The target is a tetratricopeptide repeat protein from Pseudomonas: SCAAGARAQLTFLRQAADLPDSAELKSRLAADAGDDEAAYQLAVQQLARQQYEAALDGLLKLFLRNRGYQDDLPRKTLVQVFDLLGNDHPLVTAYRRKLYQALY

The starting binder is a nanobody, numbered sequentially: EVQLQASGGGLVQPGGSLRLSCAASGIILPDYFLSWYRQAPGKQREVVATIIGGGNIKYQDSVEGRFTISRDMAKNTVYLQMNSLKPEDTAVYFCNATPLRDISVDYWGQGTQVTVSS

Folding the sequences together gives this model.
Amino acid sequence: SCAAGARAQLTFLRQAADLPDSAELKSRLAADAGDDEAAYQLAVQQLARQQYEAALDGLLKLFLRNRGYQDDLPRKTLVQVFDLLGNDHPLVTAYRRKLYQALY
Amino acid sequence: EVQLQASGGGLVQPGGSLRLSCAASGIILPDYFLSWYRQAPGKQREVVATIIGGGNIKYQDSVEGRFTISRDMAKNTVYLQMNSLKPEDTAVYFCNATPLRDISVDYWGQGTQVTVSS
Repeated sequence: SCAAGARAQLTFLRQAADLPDSAELKSRLAADAGDDEAAYQLAVQQLARQQYEAALDGLLKLFLRNRGYQDDLPRKTLVQVFDLLGNDHPLVTAYRRKLYQALY
Repeated sequence: EVQLQASGGGLVQPGGSLRLSCAASGIILPDYFLSWYRQAPGKQREVVATIIGGGNIKYQDSVEGRFTISRDMAKNTVYLQMNSLKPEDTAVYFCNATPLRDISVDYWGQGTQVTVSS
């Protein structure tokens, strides 16, 4: 719903304010593609800027690599983004399909 | 309708082995992420092993080489073979199923206690 989506977007904005900037996080990932913290924090920075496709891509990769990162945080965040965008949004449809394809 | 029933825990000496079982009903195993989690006293719950629809497997670094996740489609059961057990492996172990088609849904089995102690 609109209220749930607005709360999710505000949450991402608040989280991003305390994180390293995107350039620093991208540099960390270039040095270590398995840096789960940097991967997640970059996704939060992207969500704060409404760069949803980039964030979903990073979250999907993190979920598939380490689903248990911080008590299933990648999955929980993917669900928050899907709820924010709505089930009819083309990105939600696309990324649900990508999850299905990655498992087969 | 979905039920996961974990069993096979117990007390074992260091270096010993245990096999955990998770009998599933109401699901078709390849349609799910199937995971074992564990939670030691005072610690955050953590994923130990996951097997997914196409058979791809992931392990936590600390258990790789010692633990083996598998599934038996005929018995609709997920297993965790735990070898070379260490005191650090002491925890309550849980099986988990997350549907591929709707990752907002999460099914948990009852915990089974594993204690590694001399």

Every structure and every effect on binding described here is a computer prediction, not a measurement.

Is T98→L, in the binder's CDR3, favourable for binding? It is predicted to be favourable. Threonine hydrogen-bonds to target R67, whereas leucine rests against target F63, R67 and R75, and binder S35 and N96 take up hydrogen bonding to R67. Leucine probably suits the nonpolar surface formed by the aromatic ring and the arginine stems. This mutant becomes the reference for what follows.

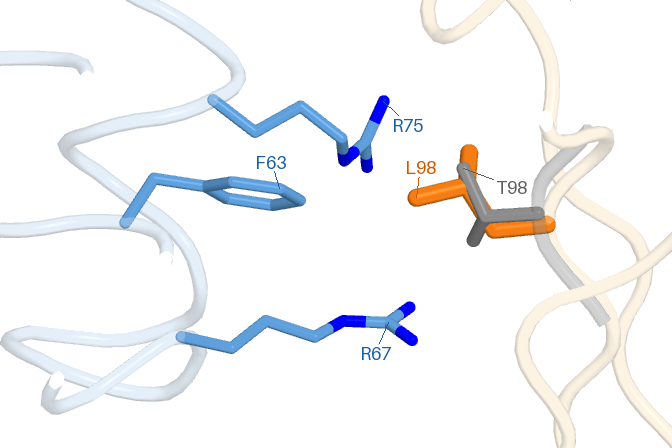
T98→L beside target F63, R67 and R75, with the old side chain gray, the new one orange and target residues blue. The close-ups each come from a single predicted structure, whose polar contacts are dashed; the text goes by what most predictions agree on, which may be fewer bonds.

What does I52→M, in CDR2, do to the strength of the complex? It strengthens the modelled complex greatly. Both side chains touch target L103, but binder G53 and G54 now make backbone hydrogen bonds with target L103 and Y104. Removing isoleucine's branch next to the backbone may let the loop settle against the end of the target chain. The reference now includes M52.

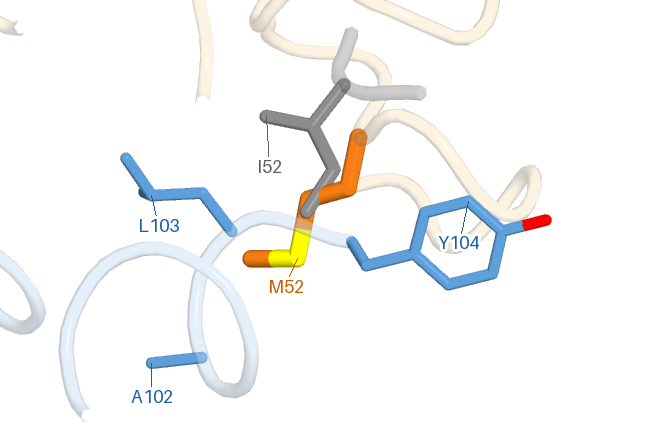
I52→M with target A102, L103 and Y104.

Is G53→N, next door, likely to make the binder stickier? No, it is expected to be far less sticky. Asparagine only grazes target L103 and Y104, and the backbone bonds from binder positions 53 and 54 disappear. The loop may depend on glycine's small size or flexibility.

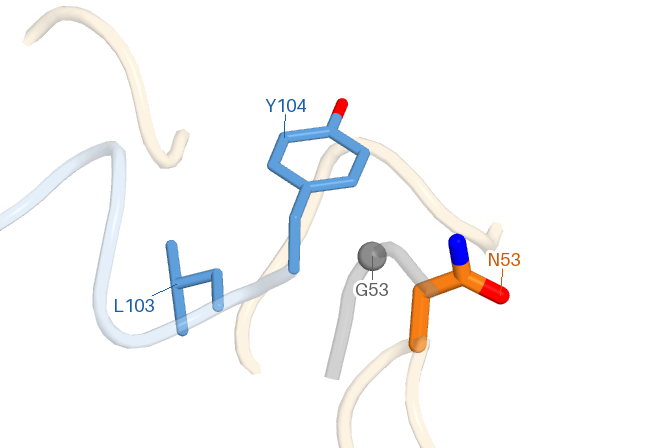
G53→N with target L103 and Y104.

Does L100→I, in CDR3, help or hurt binding? Neither, as it looks neutral in the prediction. Leucine touches target Y100, L103 and Y104, and isoleucine keeps Y100 and L103. A similarly sized aliphatic side chain seems to serve equally well. The reference keeps leucine.

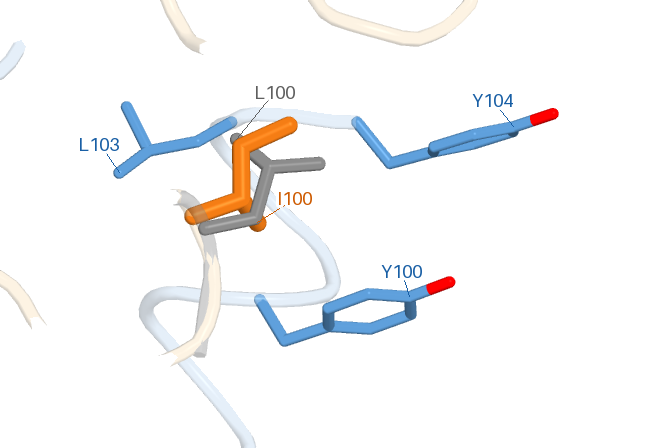
L100→I with target Y100, L103 and Y104.

How does R101→V, also in CDR3, affect the complex's strength? Nothing notable is predicted. Arginine and valine both lean on target Y100, which suggests that this contact needs neither length nor charge. Arginine stays.

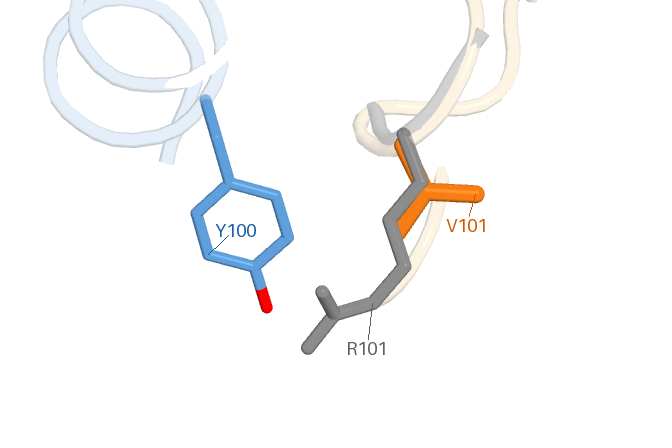
R101→V with target Y100.

Should M52→L give CDR2 a tighter grip? No, the computed grip is about unchanged. Leucine covers target L103 as methionine does. The backbone bond from binder G54 to target Y104 goes, so it appears dispensable. Like methionine, leucine lacks a branch next to the backbone, which may be why both suit this spot. M52 remains.

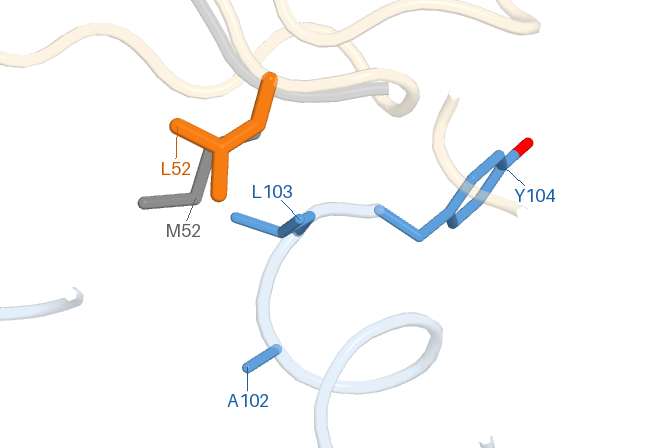
M52→L with target A102, L103 and Y104.

Is S104→T, in CDR3, good or bad for binding? The prediction is neutral. Serine sits against target V79, while threonine instead offers a backbone hydrogen bond to target R75. Either small polar residue seems acceptable, and the reference is unchanged.

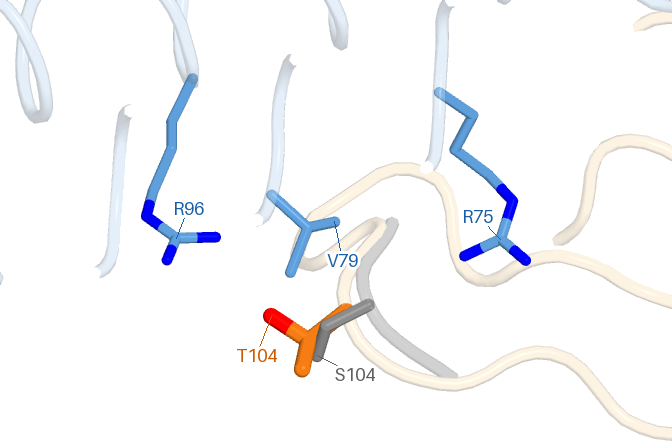
S104→T with target R75, V79 and R96.

What happens to the complex with G53→S? It is predicted to weaken. Serine touches target Y104 but gives up glycine's backbone bond to L103, and binder I103 loses touch with target F82. Even a small side chain seems to disturb the fit here.

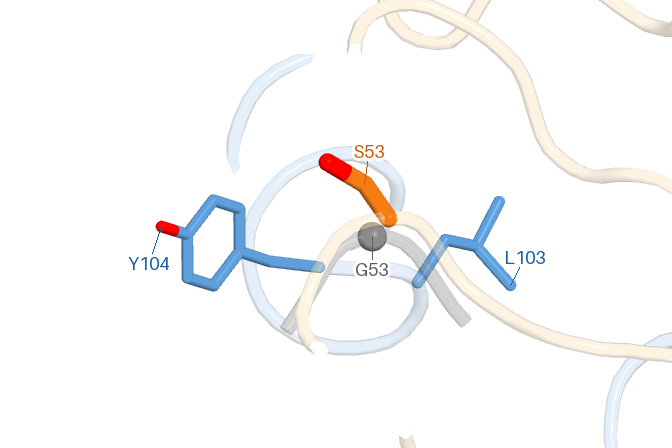
G53→S with target L103 and Y104.

Will L98→W make the binder hold on more firmly? No, its modelled hold is much weaker. Tryptophan meets the same target F63, R67 and R75 as leucine, but target R67 loses its hydrogen bond with binder N96 and its salt bridge with binder D106. Binder K58 also lets go of the target's L64 backbone. The large ring probably crowds the site and unsettles these polar links.

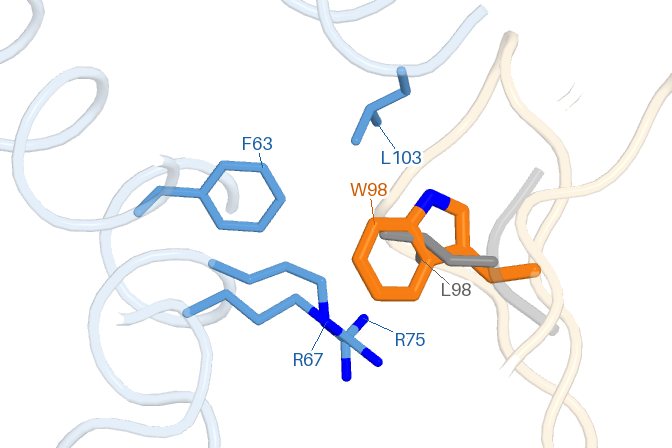
L98→W with target F63, R67, R75 and L103.

Is binder L100→Y a favourable swap? It is computed to be unfavourable. Tyrosine keeps target Y100 and L103 but not Y104, and binder G54 shifts its backbone bond from target Y104 to L103. Isoleucine sheds the Y104 contact harmlessly, so the ring's bulk or polar tip is the likelier cause.

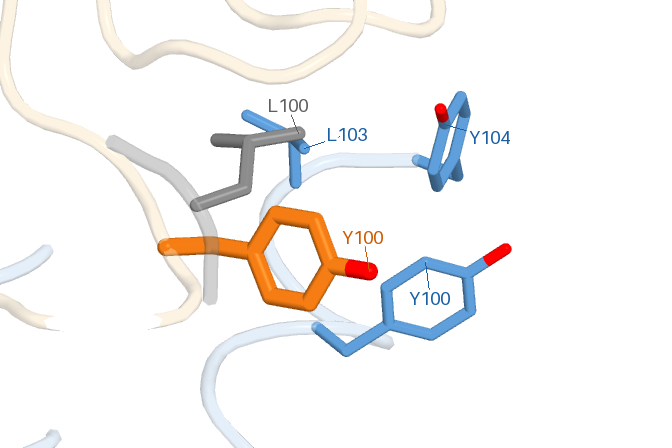
L100→Y with target Y100, L103 and Y104.

What does F33→L, in CDR1, do to binding strength? It raises the predicted strength. Phenylalanine touches target F63, R67 and L103, while leucine touches just R67 and L103. The contacts do not explain the gain, though a smaller side chain may fit more comfortably. L33 joins the reference.

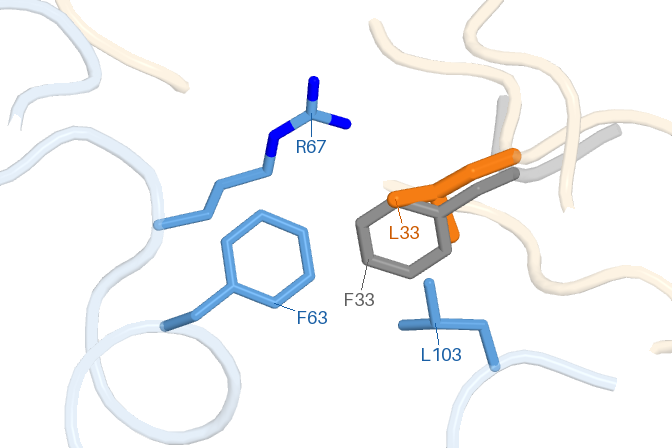
F33→L with target F63, R67 and L103.

With L33 in place, is L100→Y likely to make the binder stickier? No, it is again likely less sticky. This time tyrosine retains leucine's contacts with target Y100, L103 and Y104, but binder L33 comes away from target R67, and binder I103 from target F82. The ring may be nudging other parts of the interface out of position.

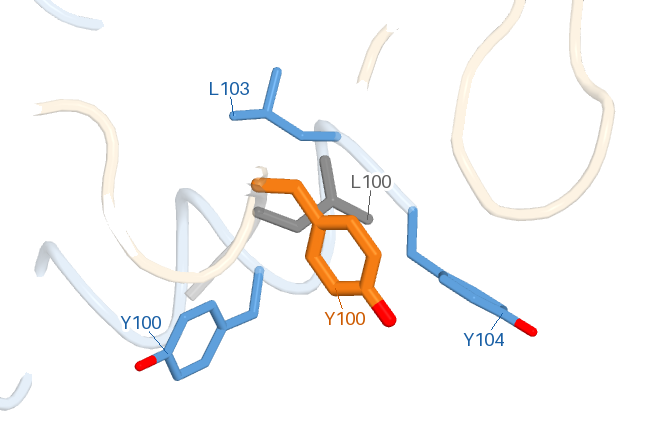
L100→Y with target Y100, L103 and Y104.

Does binding benefit or suffer from D106→T, in CDR3? Neither, according to the model. Aspartate forms a salt bridge with target R75 but also lies near the like-charged target D72. Threonine simply rests on R75, so the lost attraction and the relieved repulsion may cancel. D106 is kept.

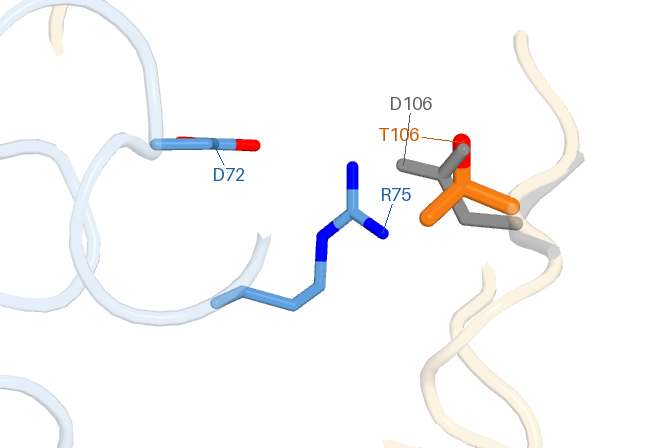
D106→T with target D72 and R75.

How does L100→I change the complex's strength now that L33 is present? The computed strength hardly moves. Isoleucine again keeps target Y100 and L103 and drops Y104, while binder R101 gains a hydrogen bond to target Y100. The two aliphatic residues look interchangeable, and leucine stays.

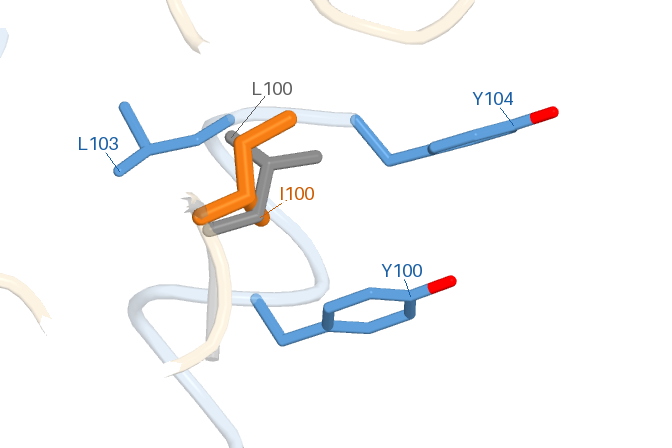
L100→I with target Y100, L103 and Y104.

Is the binder likely to cling better with L98→R? No, it is predicted to cling far less well. The model cannot place this mutant reliably, so there are no new contacts to interpret. Leucine lies against target F63, R67 and R75, and a positive charge beside those arginines would plausibly be repelled.

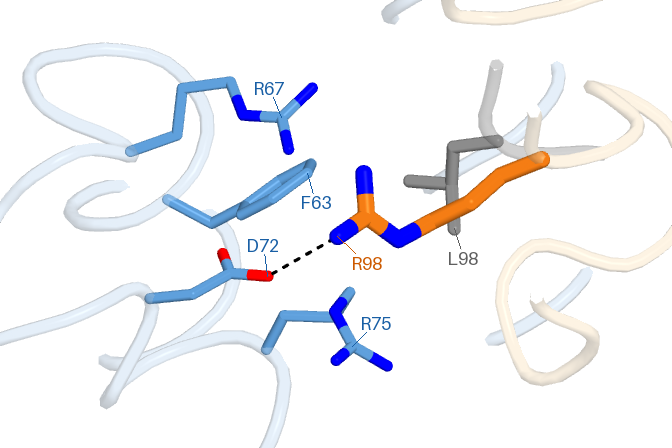
L98→R with target F63, R67, D72 and R75.

Is G53→Y favourable or unfavourable for binding? Unfavourable, in the prediction. Tyrosine preserves the backbone bond to target L103 and adds packing on L103 and Y104. However, binder L33 and Y37 no longer press on target R67, and binder K58 loses its bond to target L64. Keeping the local bond is apparently not enough, perhaps because making room for any side chain here shifts the binder.

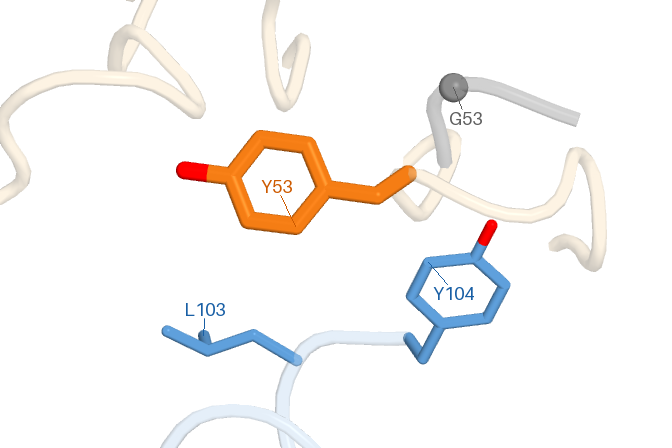
G53→Y with target L103 and Y104, showing the old binder laid onto the new pose.

The best design overall carries T98→L, I52→M and F33→L. It has a confidently modelled interface and is predicted to bind far better than the starting nanobody.

Its sequence is: EVQLQASGGGLVQPGGSLRLSCAASGIILPDYLLSWYRQAPGKQREVVATIMGGGNIKYQDSVEGRFTISRDMAKNTVYLQMNSLKPEDTAVYFCNALPLRDISVDYWGQGTQVTVSS

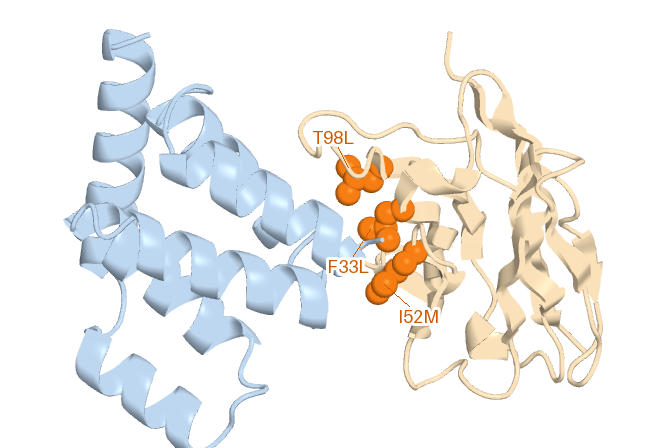
The whole final complex, with the target pale blue, the binder pale orange and side chains that differ from the start as orange spheres.

For this target, the predictions favour medium-sized aliphatic side chains around its F63, R67, R75 and L103. On the binder, that means leucine at 98, leucine over phenylalanine at 33, methionine or leucine at 52, and leucine or isoleucine at 100. They also favour glycine at 53, where the binder's backbone pairs with that of target L103.

Other binder residues carry the modelled interface but are never swapped, so their preferences are untested. S35, Y37 and N96 hydrogen-bond to target R67, R45 pairs with target D71, and K58 bonds to the backbone of target L64 and R65. Binder I103 nestles among target R75, L78, V79, F82 and L99.

Binder positions 101, 104 and 106 each tolerate the one alternative tried. The predictions argue against tryptophan or arginine at 98, tyrosine at 100, isoleucine at 52, and replacing glycine at 53, whether with something small or large.